# Antibody swaps against DnaJ homolog subfamily B member 9

The target is DnaJ homolog subfamily B member 9 from Steinernema, possibly a single domain of it.

Target sequence: MFPNRLCPKNFYDLLGIRQNATNAELREAYNSLTRNYHPFTATREEVDKHERIHAAYDVLRDSSRRQRYDQILARNAGIPSTKPTFWEQPIM

Starting antibody Fv, with the heavy chain (HC) and light chain (LC) each numbered sequentially: VH: EVKLVESGGGLVQPGGSLKLSCAASGIDFDDYAASWVRQTPEKRLEWVAYISPRGSLKYYPDTVKGRFTISRDNAKNSLYLQMSSLRSEDTAMYYCARDTNEDSVPFLFPVWGAGTTVTVSS VL: DIQMTQSPSSLSASLGGKVTITCKASQDISKYLAWYQHKPGKGPRLLIQYTSKLQPDIPSRFTGSGSGRDYSFSISNLEPEDIAIYYCLQYYSSLTFGGGTQLEIK

Structure prediction before any mutation:
Amino acid sequence: MFPNRLCPKNFYDLLGIRQNATNAELREAYNSLTRNYHPFTATREEVDKHERIHAAYDVLRDSSRRQRYDQILARNAGIPSTKPTFWEQPIM
Amino acid sequence: EVKLVESGGGLVQPGGSLKLSCAASGIDFDDYAASWVRQTPEKRLEWVAYISPRGSLKYYPDTVKGRFTISRDNAKNSLYLQMSSLRSEDTAMYYCARDTNEDSVPFLFPVWGAGTTVTVSS
Amino acid sequence: DIQMTQSPSSLSASLGGKVTITCKASQDISKYLAWYQHKPGKGPRLLIQYTSKLQPDIPSRFTGSGSGRDYSFSISNLEPEDIAIYYCLQYYSSLTFGGGTQLEIK
């Protein structure tokens, strides 16, 4: 197995922002990551990446979903975890 | 062989609703983006909806935005188009189309179904 | 929105001949242009993508060229099977088809 660390820890890491980012900073990060995305000329890898970025933004841009996500994130940070994937627990 | 089969077309009154289905076989549909494209009675082709492979990104032209919703159920290898507030200008043959998105330059719709007819009239 | 103006709307030509169809975009589309063939009772068939890249199993007598806003499609050595409606499609921004060209062969 080759070393890699292409798995972001959480939605904030995926968007390249801190957990205390403002709504404006969140929106700017999303816009920067998606500015040049063209769905009809995108490769399969580009489509997959942008689906993940959009899913993260969709949770974090809503204050209610973001609060629930932050509660889940705080709970997991206090307990050592063997789970391999940390963004699979979106707020419903 | 790869096959796309549309269904759910029919006659409907203006203002009505209709849901189209597209069943895919011969591929794992969740590897591909998909679209609905329609051909009007005047033989014009119009793209009406796009959905990404996981279904999280959806795009529509202004002509149908707010009235049409594309969706997919990858477990059933199926694509859907929910149409509401139908108008006479929505009368068309509706095609399901799949992107290949493999090794080449991104491109459109090498695989299409044979279509299903929607007629909107009083 | 990018508008596509396809010309002519109809053509009549002889077997073995050559025809040319054009599409003009309302803005530069950077060669993101495809050509389709559509016959009744079937879904459209992709012939050419990215201006000139011929799809597998499509005969080389189908050709495409162009850049910027101006694109051309030609069929040489016409055969009876070529009777169809032909469409260009820009996929640079959104998707817009040309108005179509009905080809008849005598």
């Amino acid at each position: 197995m080759f070393p890699n660390r292409l798995c972001p820890k959480n939605f904030y890491d995926l968007l390249g922002i801190r957990q205390n980012a403002t709504n404006a900073e969140l929106r700017e990060a999303y816009n920067s990551l998606t500015r040049n995305y063209h769905p009809f000329t995108a490769t399969r890898e580009e489509v997959d990446k942008h689906e993940r970025i959009h899913a993260a933004y969709d949770v974090l841009r809503d204050s209610s979903r973001r609060q629930r996500y932050d509660q889940i994130l705080a709970r997991n940070a206090g307990i050592p975890s063997t789970k391999p994937t940390f963004w699979e627990q979106p707020i419903m | 062989e790869v096959k796309l089969v549309e269904s759910g077309g029919g006659l409907v009154q203006p203002g009505g609703s209709l849901k189209l289905s597209c069943a895919a076989s011969g591929i794992d549909f969740d590897d591909y983006a998909a679209s609905w494209v329609r051909q009007t009675p005047e033989k014009r082709l119009e793209w009406v909806a796009y959905i990404s492979p996981r279904g999280s990104l959806k795009y529509y032209p202004d002509t149908v935005k707010g009235r049409f919703t594309i969706s997919r159920d990858n477990a059933k290898n199926s694509l859907y188009l929910q149409m509401s507030s139908l108008r006479s200008e929505d009368t068309a043959m509706y095609y399901c189309a799949r992107d290949t998105n493999e090794d080449s330059v991104p491109f459109l719709f090498p695989v299409w179904g044979a279509g299903t007819t929607v007629t909107v009239s009083s | 929105d990018i508008q596509m103006t396809q010309s002519p709307s109809s053509l009549s030509a002889s077997l073995g001949g050559k025809v040319t169809i054009t599409c003009k975009a309302s803005q530069d589309i950077s060669k993101y242009l495809a050509w389709y063939q559509h016959k009744p009772g079937k879904g459209p068939r992709l012939l050419i993508q990215y201006t000139s890249k011929l799809q597998p199993d499509i005969p080389s007598r189908f050709t495409g060229s162009g850049s910027g806003r101006d694109y051309s499609f030609s069929i040489s050595n016409l055969e009876p099977e070529d009777i169809a409606i032909y469409y260009c499609l820009q996929y640079y921004s959104s998707l817009t088809f040309g108005g179509g060209t009905q080809l008849e062969i005598k």

All structures and changes in binding described here are computed predictions, and none has been checked by experiment.

## S to I at HC position 56, S to D at HC position 104

HC S56, in CDR-H2, hydrogen bonds to target E51, while HC S104, in CDR-H3, has no steady contact. Predicted binding is much stronger, and this mutant becomes the parent.

HC I56 gives up the hydrogen bonds and lies against target E51 and H54, perhaps covering that helix surface better than serine can. HC D104 makes no lasting contact. Elsewhere, HC F107 meets target F40 and HC D31 loses its salt bridge to target R44. This mutant alone cannot divide the credit between the swaps.

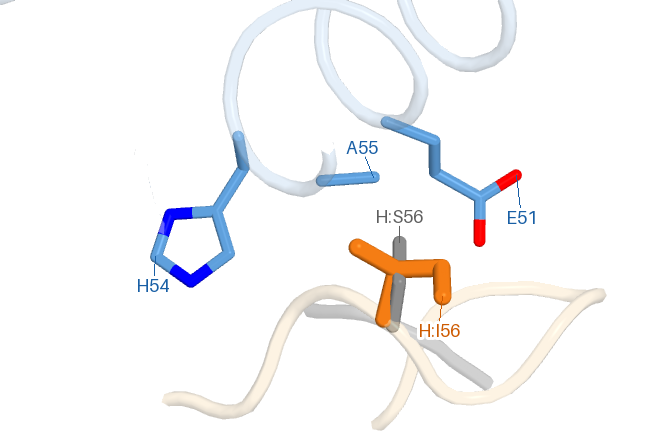
S to I at HC position 56, with the old side chain gray, the new one orange, and target E51, H54 and A55 blue. In every panel, a dashed line is a polar contact in that particular model; the text counts only contacts that most of the models share.

## S to E at LC position 94, L to H at LC position 95

In CDR-L3, LC S94 grazes target F40 and LC L95 rests against it. The pair is predicted to be very harmful.

Both new residues touch F40, but HC Y50 and HC F107 lose it. Polar groups probably make poor neighbors for this nonpolar ring.

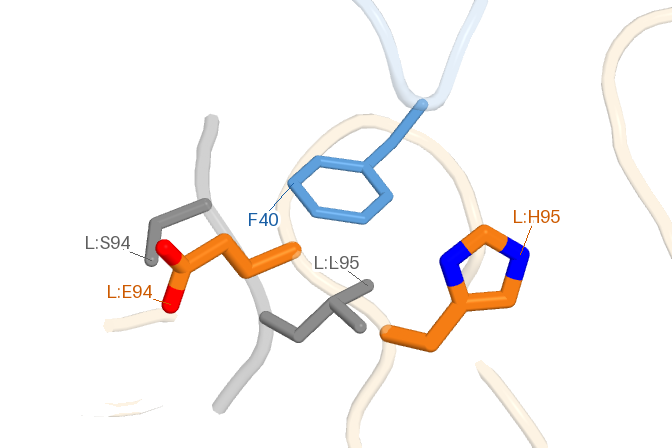
S to E at LC position 94 and L to H at LC position 95, beside target F40.

## D to L at HC position 99

HC D99, in CDR-H3, makes no consistent contact with the target. The swap is predicted to be helpful and is carried forward.

HC L99 reaches target F40, and HC Y59 gains target Y37. Replacing a carboxylate with a hydrocarbon likely gives F40 a more complete nonpolar pocket.

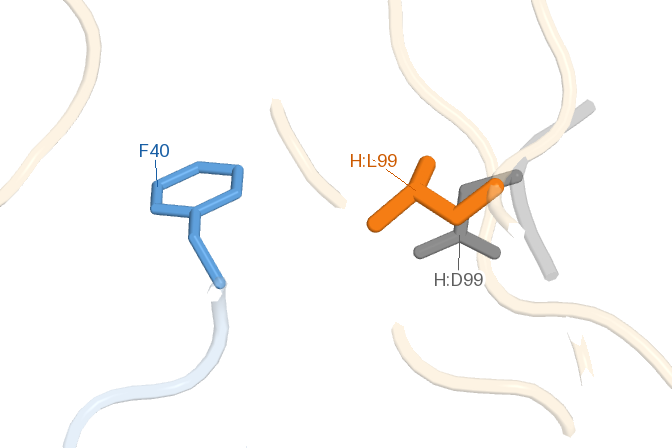
D to L at HC position 99, with target F40.

## P to R at HC position 53, Y to V at LC position 92

HC P53, in CDR-H2, sits against target V47, and LC Y92 only brushes target T41. Predicted binding falls sharply.

HC R53 forms a salt bridge with target D48 but leaves V47 and presses against the similarly charged target R44. HC D31 trades its backbone hydrogen bond to R44 for a salt bridge, and LC V92 skims target H38 and T41. Repulsion and the loss of proline's rigidity may outweigh the new ion pairs, though the LC swap could contribute.

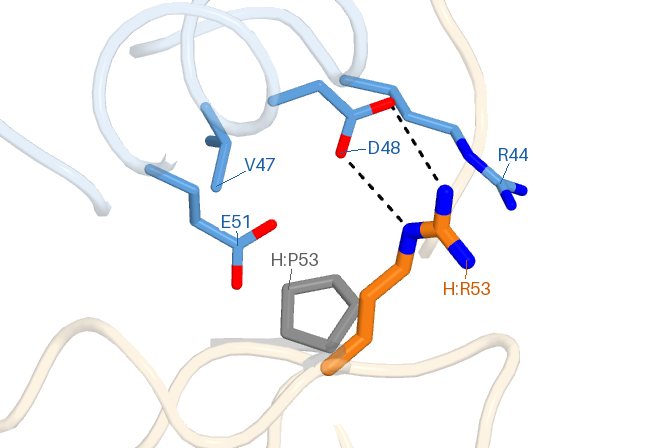
P to R at HC position 53, among target R44, V47, D48 and E51.

## P to L at HC position 53, Y to F at LC position 32

HC P53 contacts target V47, and LC Y32, in CDR-L1, contacts target T41. This mutant has weaker predicted binding than the parent.

HC L53 keeps V47 and adds target D48, but LC F32 loses T41. HC L57 and HC Y59 both let go of target Y37, and HC R54 nears the positive target R52. These changes suggest that CDR-H2 settles differently without its proline, although the missing tyrosine hydroxyl may also matter.

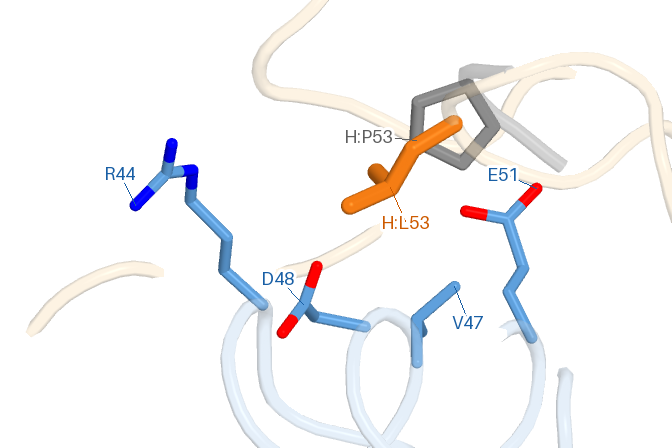
P to L at HC position 53, near target R44, V47, D48 and E51.

## I to R at HC position 56, L to V at LC position 95

HC I56 covers target E51 and H54, while LC L95 touches target F40. Together the swaps are predicted to do great harm.

HC R56 makes a backbone hydrogen bond to E51 and reaches target A55, but it leaves H54 and forms no salt bridge. LC V95 still touches F40, perhaps less snugly because it is shorter. Either change could be responsible.

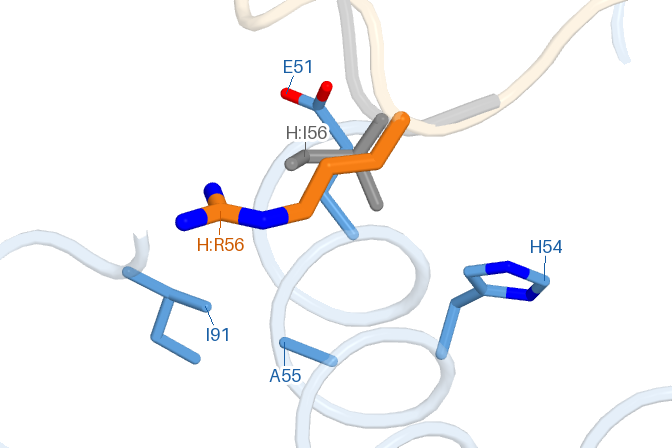
I to R at HC position 56, with target E51, H54, A55 and I91.

## N to G at HC position 101, Y to M at LC position 32

HC N101, in CDR-H3, has only a glancing contact with target R44, and LC Y32 leans on target T41. The pair is predicted to be harmless but no help, so the parent stays.

HC G101 still grazes R44, and LC M32 keeps T41. Unless the effects cancel, neither original side chain seems essential.

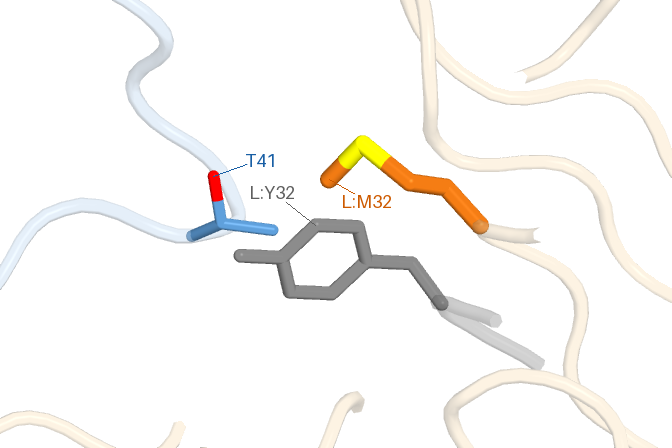
Y to M at LC position 32, next to target T41.

## Y to L at HC position 50, L to D at LC position 95

HC Y50, in CDR-H2, lies against target P39 and F40, and LC L95 also borders F40. Predicted binding is far weaker.

The mutant has no reliable modelled position on the target, so new contacts cannot be read. Removing an aromatic wall and placing a charge beside F40 could each spoil its pocket.

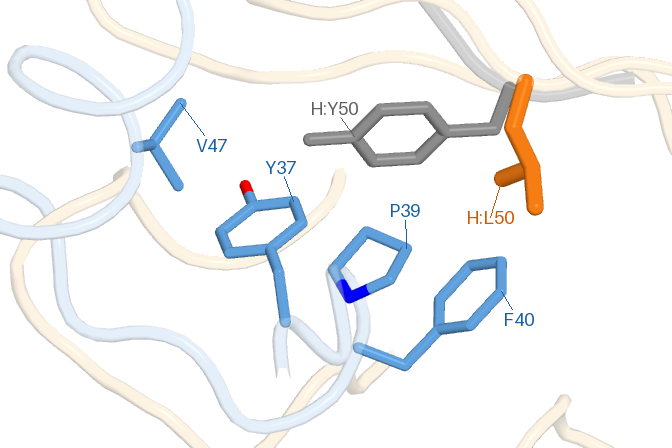
Y to L at HC position 50, with the mutant laid onto the parent's pose near target Y37, P39, F40 and V47.

## N to D at HC position 101

HC N101 just reaches target R44. Predicted binding is essentially unchanged, and the swap is not kept.

HC D101 does form a salt bridge with R44. Charged groups must shed water to pair up, and here that cost may cancel the attraction.

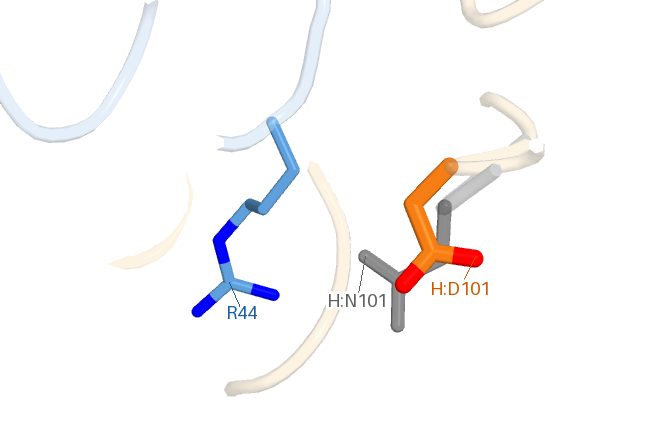
N to D at HC position 101, with target R44.

## Y to W at HC position 59, L to M at LC position 95

HC Y59, in CDR-H2, contacts target Y37 and P39, and LC L95 contacts target F40. This combination is predicted to be severely harmful.

No dependable bound arrangement emerges. Both swaps preserve broad chemical character, so shape may be the problem: tryptophan is bulkier than tyrosine, and methionine is more flexible than leucine.

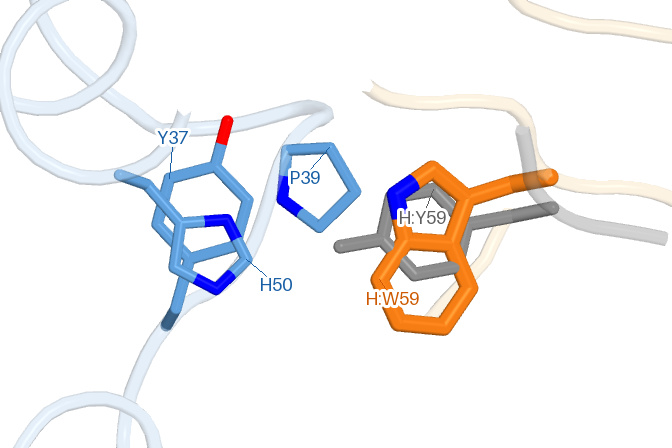
Y to W at HC position 59, near target Y37, P39 and H50.

## L to Q at LC position 95

LC L95 is one of the nonpolar residues around target F40. This single swap makes predicted binding much weaker.

The model cannot place the mutant with confidence. Glutamine is close to leucine in size, but its amide likely finds no partner against a phenyl ring. Every mutant that changes LC L95 has fared badly, even with V or M, which suggests that leucine's shape matters as well as its greasiness.

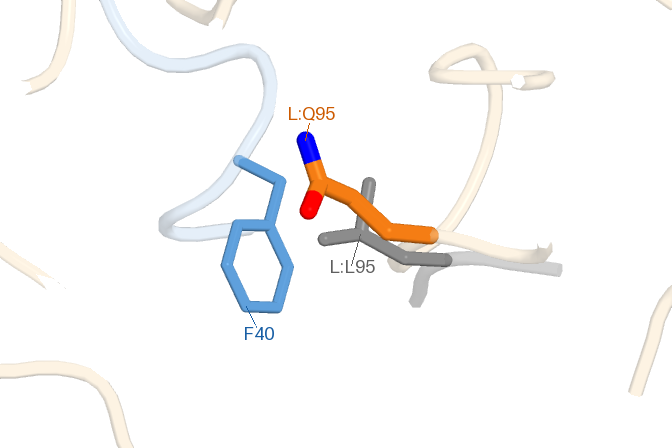
L to Q at LC position 95, beside target F40.

## P to I at HC position 53, G to R at HC position 55

HC P53 rests on target V47, and HC G55, in the same loop, lightly touches target E51. A large loss of binding is predicted.

How the mutant would sit is uncertain. Proline restricts the backbone and glycine permits unusual turns, so replacing both may reshape CDR-H2.

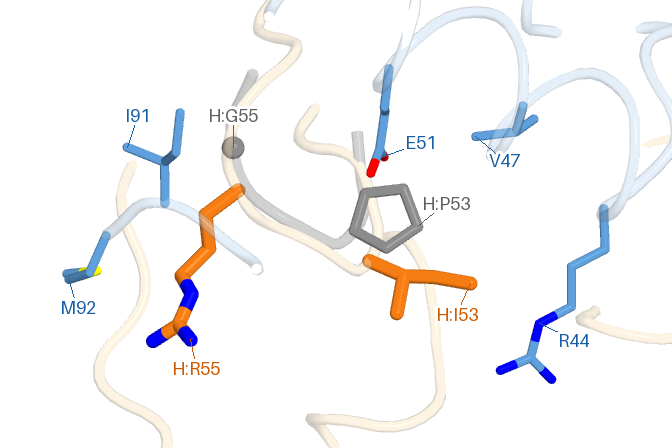
P to I at HC position 53 and G to R at HC position 55, with target R44, V47, E51, I91 and M92.

## R to N at HC position 54, P to L at HC position 106

HC R54, in CDR-H2, lies along target E51 and makes a backbone hydrogen bond to it. HC P106, in CDR-H3, skims target F40 and T41. The pair is predicted to be strongly harmful.

The antibody shifts on the target: HC N54 has no stable contact, and HC L106 meets target R35. Losing the hold on E51 or changing the shape of CDR-H3 could each cause the move.

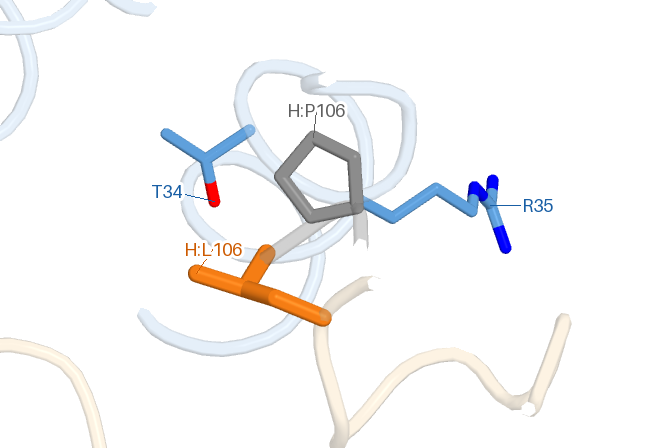
P to L at HC position 106, with the parent laid onto the new pose near target T34 and R35.

## L to F at HC position 57

HC L57, in CDR-H2, nestles among target Y37, H50, E51 and H54. With phenylalanine there, predicted binding drops steeply.

The mutant yields no trustworthy pose. Leucine is already closely surrounded, so a larger, rigid ring probably does not fit, even though it is also hydrophobic.

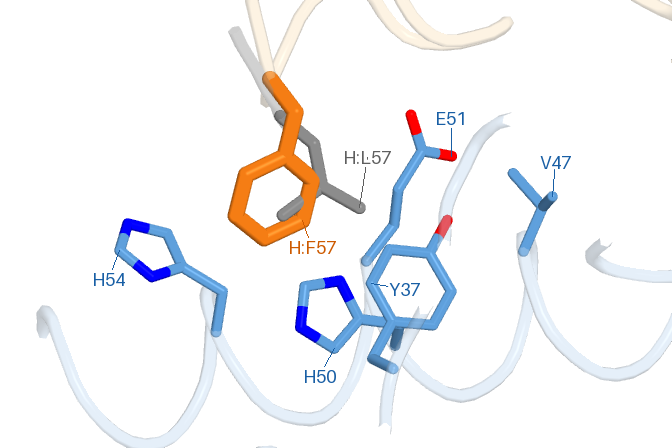
L to F at HC position 57, among target Y37, V47, H50, E51 and H54.

## R to G at HC position 54, L to D at HC position 99

HC R54 holds target E51, and HC L99 contacts target F40. The mutant is predicted to bind far more weakly than the parent.

Its placement is too uncertain to give contacts. HC D99 undoes an earlier predicted gain, and glycine removes a long, positive side chain beside an acidic stretch of helix. Both plausibly contribute.

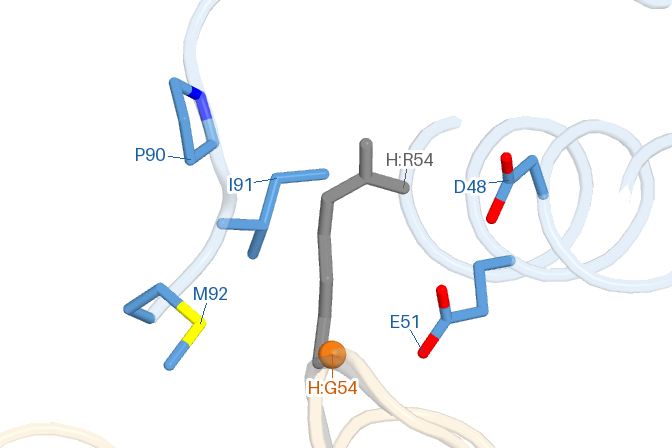
R to G at HC position 54, with the mutant laid onto the parent's pose near target D48, E51, P90, I91 and M92.

## S to V at LC position 94

LC S94 makes only slight contact with target F40. The swap is predicted to be harmful.

LC V94 has no steady contact, and HC R54 moves near the positive target R44. Valine adds nonpolar bulk but is apparently too short or wrongly angled to reach F40. The contacts do not fully explain the loss.

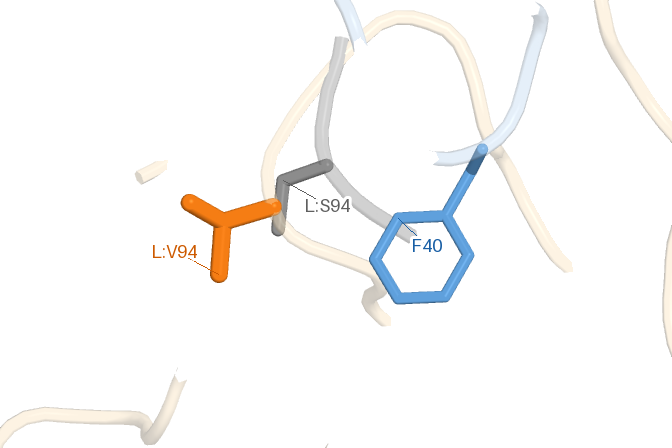
S to V at LC position 94, with target F40.

## I to S at HC position 56

HC I56 lies over target E51 and H54, and this swap restores the starting residue. Predicted binding is weaker, so isoleucine stays.

HC S56 regains its hydrogen bonds to E51 and touches target M92, but loses H54. Backbone hydrogen bonds also appear from HC G55 to E51 and from LC S94 to target H38. Nonpolar coverage seems worth more here than those bonds, which supports a role for isoleucine in the first mutant's gain.

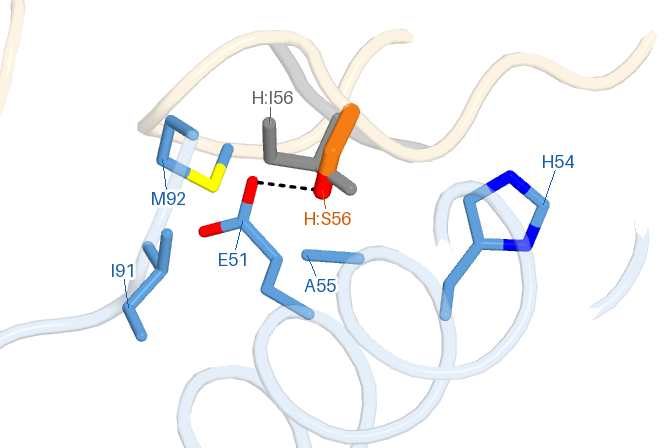
I to S at HC position 56, with target E51, H54, A55, I91 and M92.

## T to W at HC position 100, S to W at LC position 94

HC T100, in CDR-H3, has no regular target contact, and LC S94 grazes target F40. The pair is predicted to be helpful, and both swaps are kept.

HC W100 hydrogen bonds to the backbone of target A42 and lies against target R44 and V47. LC W94 covers target P39 and F40. HC N101 gains a backbone hydrogen bond to R44, and HC D104 a salt bridge with it. The large rings likely fill space that the small residues left open, though neither swap is tested alone.

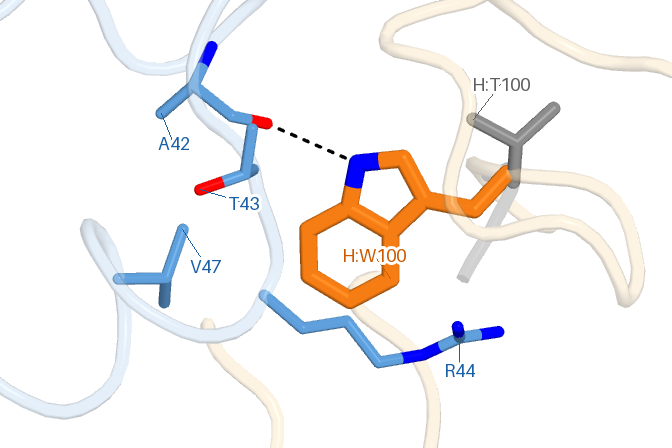
T to W at HC position 100, with target A42, T43, R44 and V47.

## The best design and what the target wants

The best design carries HC I56, L99, W100 and D104, plus LC W94. Its predicted binding is much stronger than that of the starting antibody, and its modelled interface is moderately confident.

Final sequence: VH: EVKLVESGGGLVQPGGSLKLSCAASGIDFDDYAASWVRQTPEKRLEWVAYISPRGILKYYPDTVKGRFTISRDNAKNSLYLQMSSLRSEDTAMYYCARLWNEDDVPFLFPVWGAGTTVTVSS VL: DIQMTQSPSSLSASLGGKVTITCKASQDISKYLAWYQHKPGKGPRLLIQYTSKLQPDIPSRFTGSGSGRDYSFSISNLEPEDIAIYYCLQYYSWLTFGGGTQLEIK

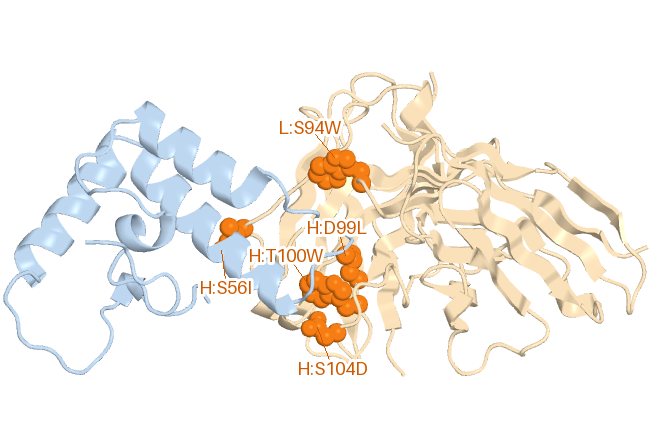
The whole final complex, with the target pale blue, the antibody pale orange, and side chains that differ from the start as orange spheres.

The predictions favor a close-fitting nonpolar pocket around target F40, built from HC W47, Y50, L99 and L108 and LC W94 and L95. The single swaps support leucine at both HC position 99 and LC position 95. Next to this pocket, HC Y59 covers target Y37 and P39.

Along the target helix bearing E51 and H54, they favor isoleucine at HC position 56 and leucine at HC position 57, with HC S52 hydrogen bonding to E51 and HC R54 pairing with target D48 and E51. HC P53 and G55 seem worth keeping, although they are only changed alongside other residues. Tryptophans at HC position 100 and LC position 94 are favored as a pair, while HC position 101 and LC position 32 appear more tolerant.

The predictions argue against polar or charged groups beside F40, extra bulk at HC position 57, valine at LC position 94, and swaps likely to reshape CDR-H2. In these models, an added salt bridge or hydrogen bond is no guarantee of a gain, and well-fitted nonpolar contact is the better guide.